# Fitting a minibinder to a Micrococcales helix-turn-helix protein

A surface that mixes hydrophobic and acidic side chains makes competing demands on a binder. Covering hydrocarbon is favorable, but covering a carboxylate is costly unless a new partner replaces its water. Our target, a helix-turn-helix protein from Micrococcales, poses this problem along its N-terminal helix and a nearby loop.

Target sequence: MNEDFSMLEARAAALVASHEQLMRDLIEMRHLHDLTQEVIADRMGVSQPTVAAFERYDSNPTLSTIRRYALAVHARIENKVEDACLNPDHQFDEIVKRSYATSSSVPVFMPRRTEARFEYWSSPKVMIRANG

Starting minibinder, 81 residues: DSAIRALRILAYMMQYDPPGVKEAIRQSLNGDDDESSSPLLAAAREAAQKYSEDDDDEGDNSDDIRSAVRLIRDVIAEASA

Predicted structure:
């Protein structure tokens, strides 16, 4: 599916903003507990420059690194994923019109299920585990 | 300040729709429709001009930004030829 350029830009901008907010919240948690970067580095098993790099505004750490940092600063992270095809403001109301979607069974937006799951290059209906 | 943000947004868009992004950049340079030129593309072009050509960034998350800068510069070079 070819999205309009501005729609794709809005989706990408929201993802960048979400990442920046997560990183800000994590760093704020370190400050809230009066923890130094050196203490965090020790808890994570890395060097202090590694923690400093994590906290830079242009940081793009792996999810594993984010979780380790969150544990070190006593942060709890809850994720919310919403359907971007419905409405940019959908984050407050997610009243889905299920009355007309029952028979088609196609995804609301493009069927690109090739994202992180990898699941299913050969078996689109594979579900619970890689081939079970 | 917001230049890095613009480049990162563009890098995500390039991962999703490379031909569409390349075409949008090309249209922005041709000036046929300044109204279609988004502030994102303007900010990204400015950032790409200021970006070090040596790309001595050793950070592990600069590859996306570097790719976006390279795309912009390549499109500009094509338009100048």
């Amino acid at each position: 599916m070819n999205e309009d350029f501005s729609m794709l830009e809005a989706r990408a901008a929201a993802l960048v903003a979400s990442h920046e907010q997560l990183m800000r919240d994590l760093i704020e948690m370190r400050h809230l507990h009066d923890l130094t970067q050196e203490v965090i580095a020790d808890r994570m098993g890395v060097s202090q420059p590694t923690v400093a790099a994590f906290e830079r505004y242009d940081s793009n750490p792996t999810l594993s690194t984010i979780r380790r940092y969150a544990l070190a600063v006593h942060a709890r992270i809850e994720n919310k994923v919403e359907d971007a095809c419905l409405n940019p403001d959908h984050q407050f109301d997610e009243i889905v019109k299920r009355s007309y979607a029952t028979s088609s069974s196609v995804p609301v937006f493009m069927p690109r299920r090739t994202e992180a799951r990898f699941e299913y290059w050969s078996s689109p209906k594979v579900m619970i585990r890689a081939n079970g | 300040d917001s230049a890095i943000r613009a480049l990162r947004i563009l890098a995500y868009m390039m991962q999703y729709d490379p031909p569409g992004v390349k075409e949008a950049i090309r249209q922005s340079l041709n000036g046929d429709d300044d109204e279609s030129s988004s502030p994102l593309l303007a900010a990204a072009r400015e950032a790409a001009q200021k970006y070090s050509e040596d790309d001595d960034d050793e950070g592990d998350n600069s590859d996306d930004i570097r790719s976006a800068v390279r795309l912009i510069r390549d499109v500009i070079a094509e338009a100048s030829a």

All structures and binding effects here are computed by a prediction model, not measured. Each variant is built on the best design so far, called the reference, and compared with it. Changes always refer to the binder. The first reference is the starting design, which the model cannot place reliably on the target.

## M13L + L40V + L41R

This variant is less likely to bind, by the model. Helix 1 trades a flexible methionine for branched leucine, while helix 3 loses hydrophobic bulk and gains a charge. Neither design docks convincingly, so contacts cannot explain the difference.

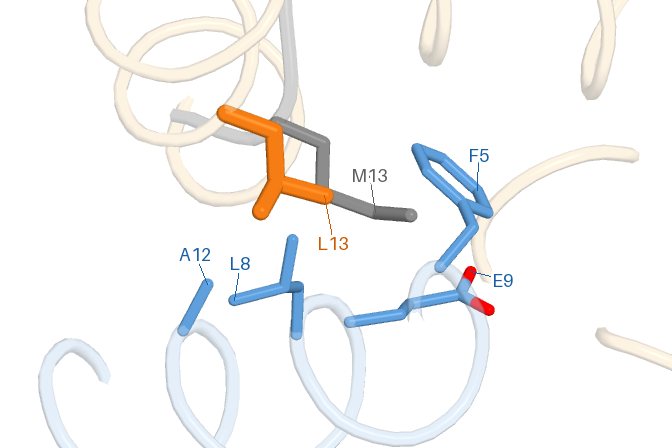
M13L near target F5, L8, E9 and A12, with the old side chain gray, the new one orange and target residues blue. Here and below, any dashes link polar atoms that lie close in one sampled model; only those that persist from model to model count as bonds in the text.

## R5W + D17V

These changes are expected to hurt. Both replace charge with hydrophobic surface, in helix 1 and the following loop, but the binder still finds no dependable position.

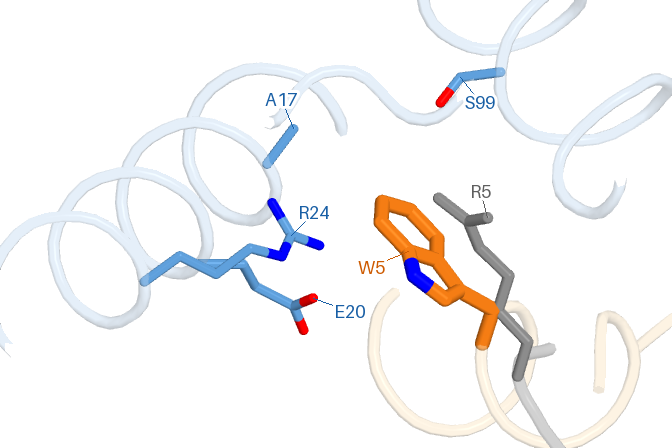
R5W with target A17, E20, R24 and S99, the old binder overlaid on the new pose.

## Y16W + L41V

The pair is predicted to impair binding. It enlarges a ring in helix 1 and shortens a side chain in helix 3, and docking remains too uncertain to say why that matters.

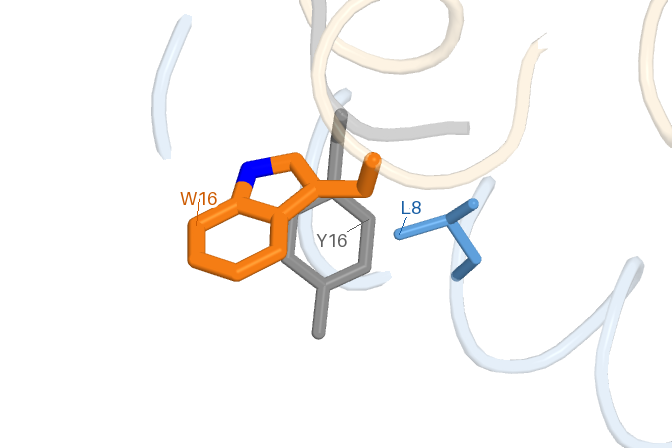
Y16W beside target L8, the old binder overlaid on the new pose.

## R5H + I9Y

Putting these two rings on helix 1 makes binding less likely, by the model. The arginine's dependable charge and the isoleucine's compact shape are gone, with no trustworthy interface in return.

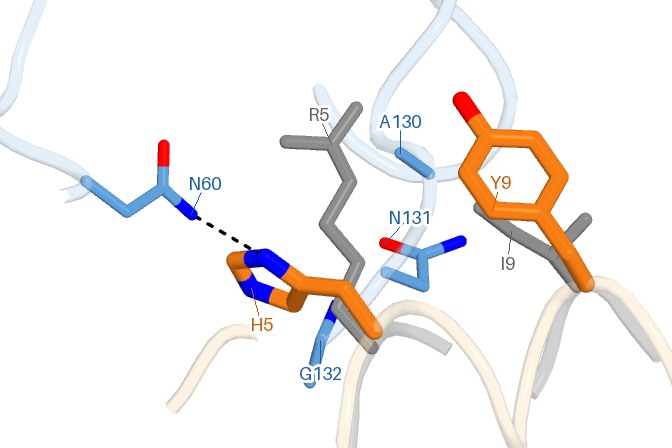
R5H + I9Y with target N60, A130, N131 and G132, the old binder overlaid on the new pose.

## Y12M + L40W + N61Q

This combination is also expected to hurt. Helix 1 loses a ring, helix 3 gains one, and a loop amide lengthens. The placement stays unresolved, and the starting design remains the reference.

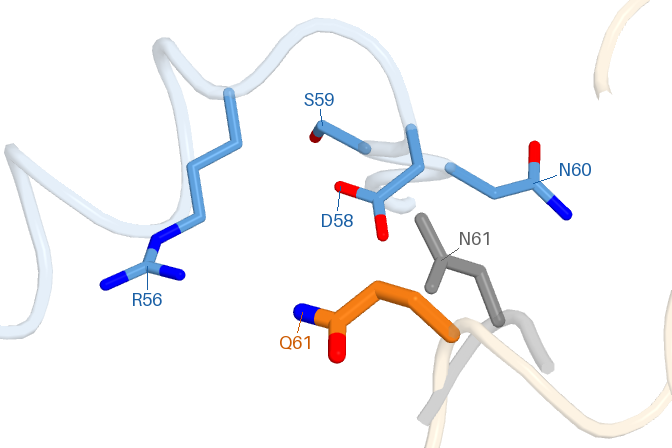
N61Q near target R56, D58, S59 and N60.

## L40N + E58F + N61L

These changes are predicted to improve binding, and the variant becomes the reference. A credible pose now appears, with binder N40, in helix 3, hydrogen bonding to target E9. An amide can donate to a carboxylate, which the leucine, valine and tryptophan tried here cannot do or may not fit to do.

Binder F58, in helix 4, has no consistent contact, and loop residue L61 only grazes target D58. Removing a glutamate may also ease the approach to an acidic surface. Since the changes arrive together, none can take the credit alone.

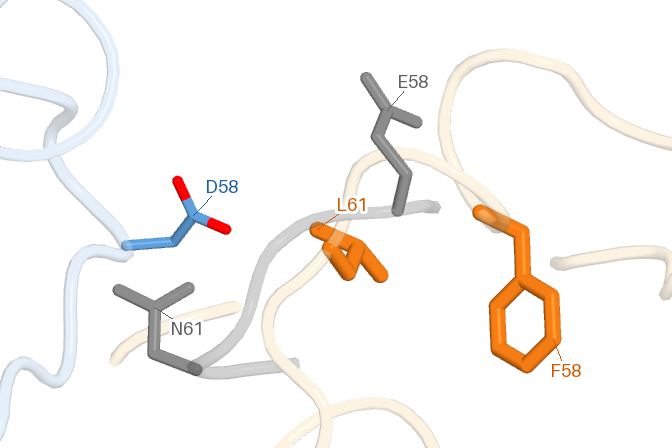
N61L + E58F with target D58, the old binder overlaid on the new pose.

## R5Q + S38Q + L61R

The model finds this variant far less likely to bind, and the pose is no longer reliable. In the reference, binder R5 forms a salt bridge with target E20, and loop residue S38 hydrogen bonds to target E9. Glutamine lacks the charge for the first and may be too long for the second. L61 has little contact to lose.

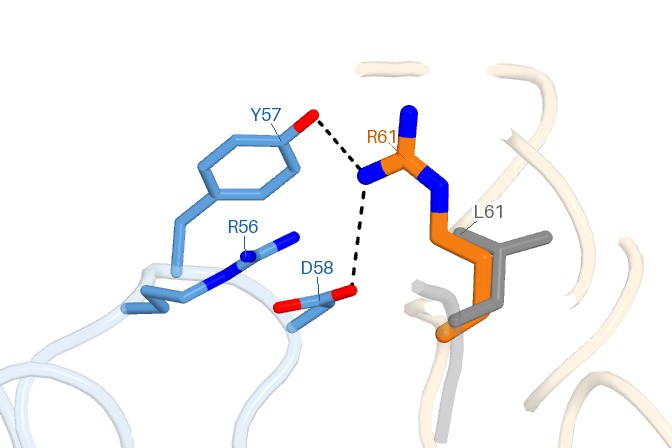
L61R near target R56, Y57 and D58.

## R8S + D60W + S62Y

This set is expected to hurt greatly, and it leaves no stable placement. Binder R8, in helix 1, lies against target V16 and hydrogen bonds to the backbone of target D58, a reach serine cannot match. Binder S62 also bonds to D58, while D60 only brushes that loop. Large rings at these two positions may crowd it.

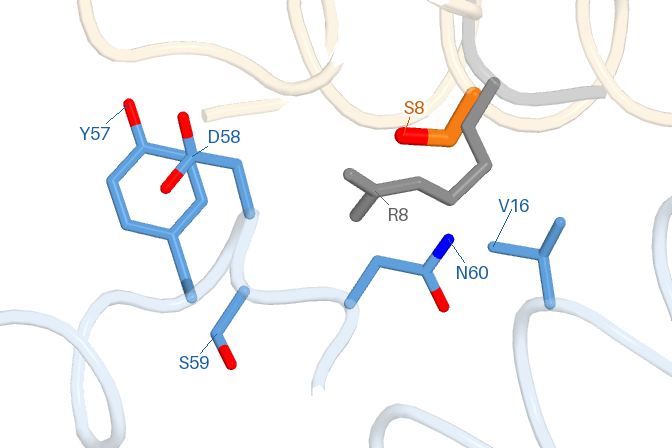
R8S with target V16, Y57, D58, S59 and N60.

## I9E + L41Y

Here the changes are predicted to impair binding severely. Binder I9 rests on target A13 and V16, so glutamate would put a charge against hydrocarbon, a plausible reason the pose dissolves. Tyrosine also adds bulk where binder L41 lightly meets target F5 and E9.

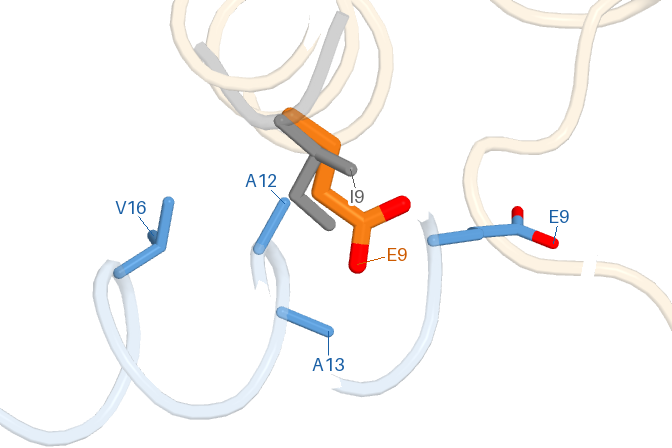
I9E with target E9, A12, A13 and V16, the variant overlaid on the earlier design's pose.

## R8Q + D64E

Binding becomes less likely, by the model. Binder Q8 still covers target V16 but loses arginine's bond to the D58 backbone. In helix 5, binder D64 hydrogen bonds to target N60, whereas the longer E64 finds no lasting partner. Binder S62 loses its bond to the D58 backbone too, suggesting a looser hold on the whole loop.

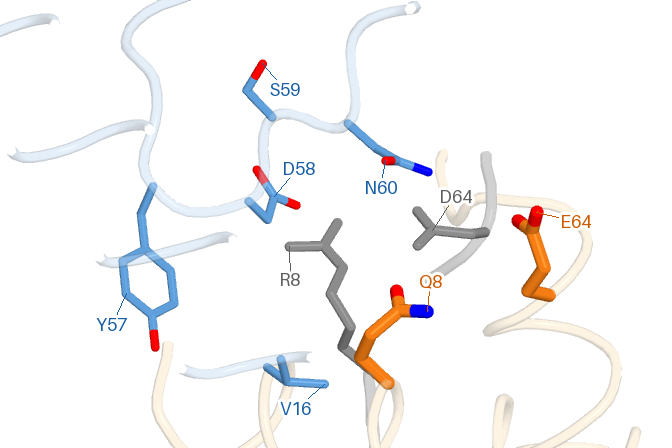
R8Q + D64E with target V16, Y57, D58, S59 and N60.

## R5Y + R8L + A24S

These changes are expected to hurt badly, and docking becomes uncertain. Without its two arginines, this face of helix 1 can supply neither the salt bridge to target E20 nor the side-chain bond to the D58 backbone. In helix 2, serine adds a hydroxyl where binder A24 sits against the nonpolar ring of target F5.

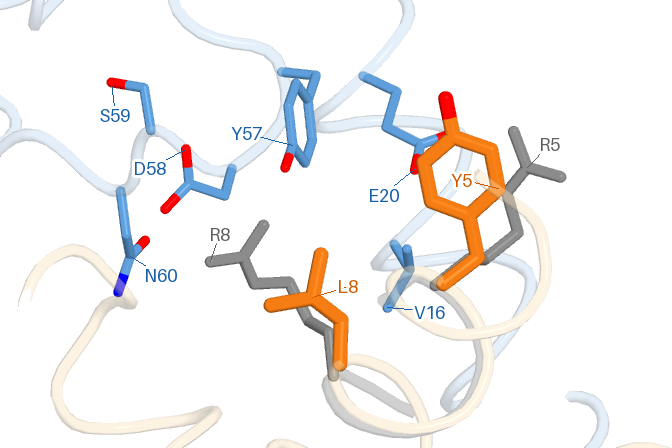
R5Y + R8L with target V16, E20, Y57, D58, S59 and N60, the variant overlaid on the earlier design's pose.

## R5K + I9L + V21M

Though chemically conservative, this variant is far less likely to bind, by the model, and has no well-defined pose. Lysine keeps the charge that pairs with target E20, and leucine keeps the hydrophobicity that suits target A13 and V16, but both differ in shape. Methionine lengthens helix 2 residue V21, which just reaches target F5. Geometry may matter as much as chemical class, although the responsible change is unknown.

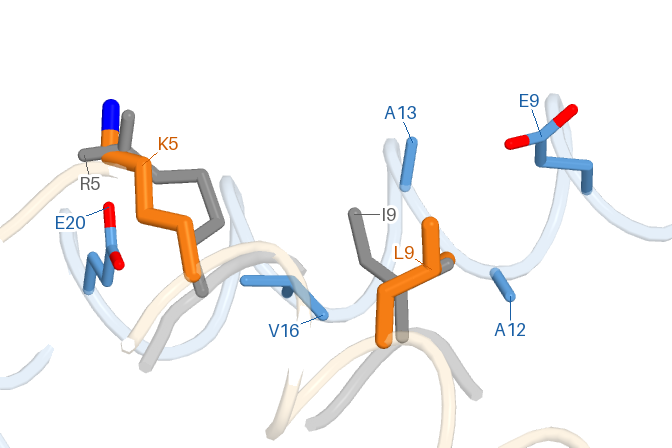
I9L + R5K with target E9, A12, A13, V16 and E20.

## Y12F + S38M + D60R

The model predicts that these changes impair binding. Binder residue 12 shifts from target L15 and V16 to A12 and L15. M38 lies against target F5, S6 and E9 but cannot keep serine's hydrogen bond, and the side chain of binder N40 also stops bonding to E9. Binder S62 loses its bond to the target D58 backbone.

New bonds form from the backbones of binder S37, N40 and R60 to target S6, E9 and R56, respectively. They apparently do not repay the losses.

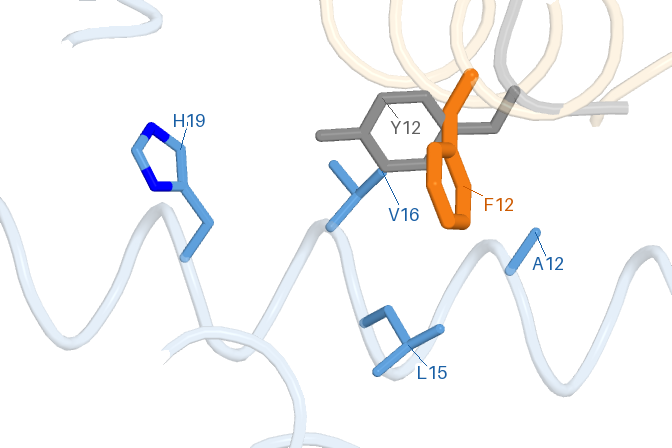
Y12F with target A12, L15, V16 and H19.

## Y12L + G20L + D56E

This variant is far more likely to bind, by the model, and replaces the reference. In helix 2, binder G20 scarcely reaches target F5, whereas L20 nestles against target D4, F5 and L8. Leucine covers hydrophobic surface that glycine leaves open, and it favors a helix more strongly.

Binder L12 contacts target A12 and L15, as phenylalanine did, and residue 56, in helix 4, stays out of steady contact. Binder R8 gains a bond to the backbone of target Y57. The added packing makes G20L the likeliest contributor, though it is not tested alone.

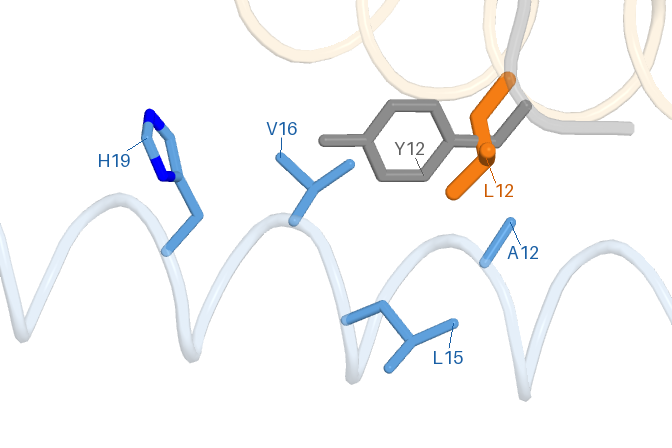
Y12L with target A12, L15, V16 and H19.

## D1S + A11K

These changes are expected to help and are carried forward. Their own contacts do not explain why: binder residue 1 skims target Y57 before and after, and residue 11, in helix 1, has no regular partner. Both make the binder more positive, which may suit the acidic site. Elsewhere, binder S62 and D64 settle against target D58 and N60, although binder R5 comes close to the like charge of target R24.

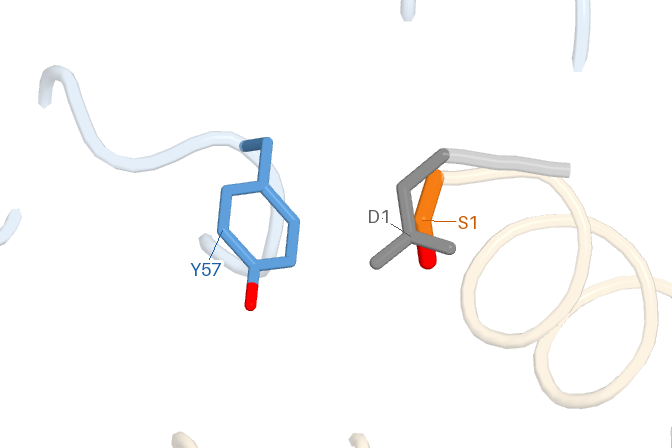
D1S beside target Y57.

## A24P + D60A + I65M

This variant is predicted to impair binding, although each changed position keeps its contact. Binder P24 still meets target F5, A60 keeps a backbone bond to target R56, and M65 still lies on target D58. However, binder R8 loses its bond to the D58 backbone. Proline may also strain helix 2, since it lacks the amide hydrogen that helices use.

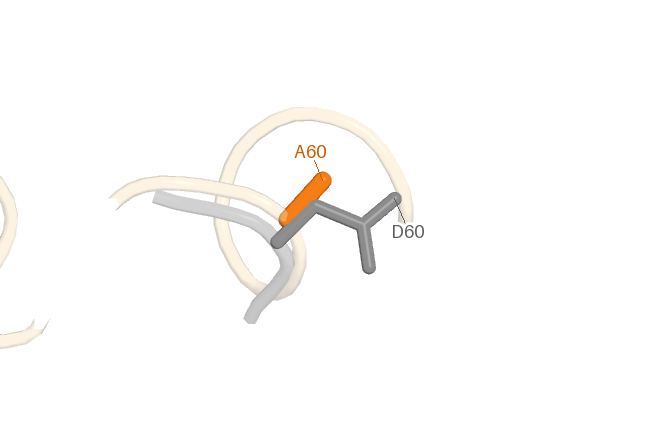
D60A, with no target residue near enough to be drawn.

## R8Y + L20S

The pair is expected to hurt considerably. Binder Y8 touches target V16, D58 and N60 and keeps a bond to the D58 backbone. It lacks the salt bridge that R8 makes to target E20 in this reference, along with the bonds to the backbones of target Y57 and S59. Binder S20 gives up leucine's packing and only brushes target F5, and binder D64 no longer rests on target N60. Both ends of the interface lose contacts, so the damage may be shared.

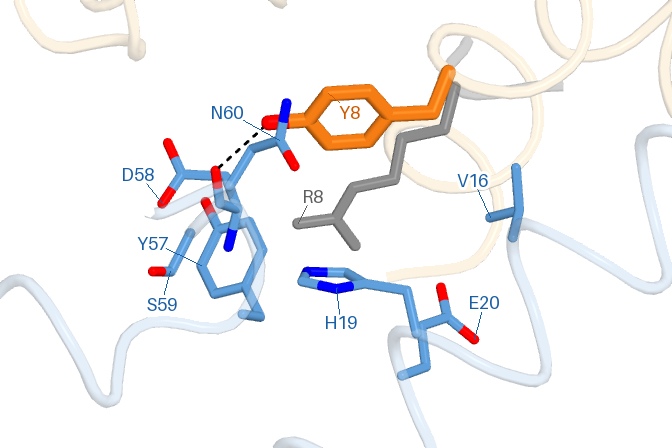
R8Y with target V16, H19, E20, Y57, D58, S59 and N60.

## The resulting design

The best design combines L40N + E58F + N61L, Y12L + G20L + D56E and D1S + A11K. By the model, it is far more likely to bind than the start, and its interface is confidently predicted.

Final sequence: SSAIRALRILKLMMQYDPPLVKEAIRQSLNGDDDESSSPNLAAAREAAQKYSEDDEDFGDLSDDIRSAVRLIRDVIAEASA

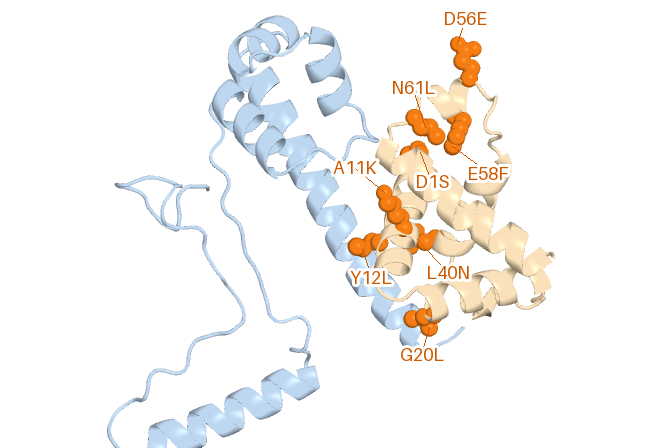
The final complex, with the target pale blue, the binder pale orange and side chains that differ from the start as orange spheres.

## What this target wants

The predictions favor hydrophobic cover along the target's N-terminal helix. Binder L20, A24 and L41 surround target F5, binder M13 and Y16 meet target L8, and binder I9 and L12 cover target A12, A13, L15 and V16.

They also favor well-placed partners for the polar groups. Binder R5 and R8 pair with target E20, and R8 reaches the backbone of target residues 57 to 59. Small hydrogen-bond donors at binder positions 38 and 40 serve target E9. Binder S62 and D64 hold the target loop at D58 and N60, with I4 and I65 packing alongside.

The modelled results argue against replacing either arginine, putting charge at binder position 9, shrinking position 20, enlarging positions 38, 62 or 64, or placing proline in helix 2. Every variant combines several changes, so these preferences remain inferences about individual positions.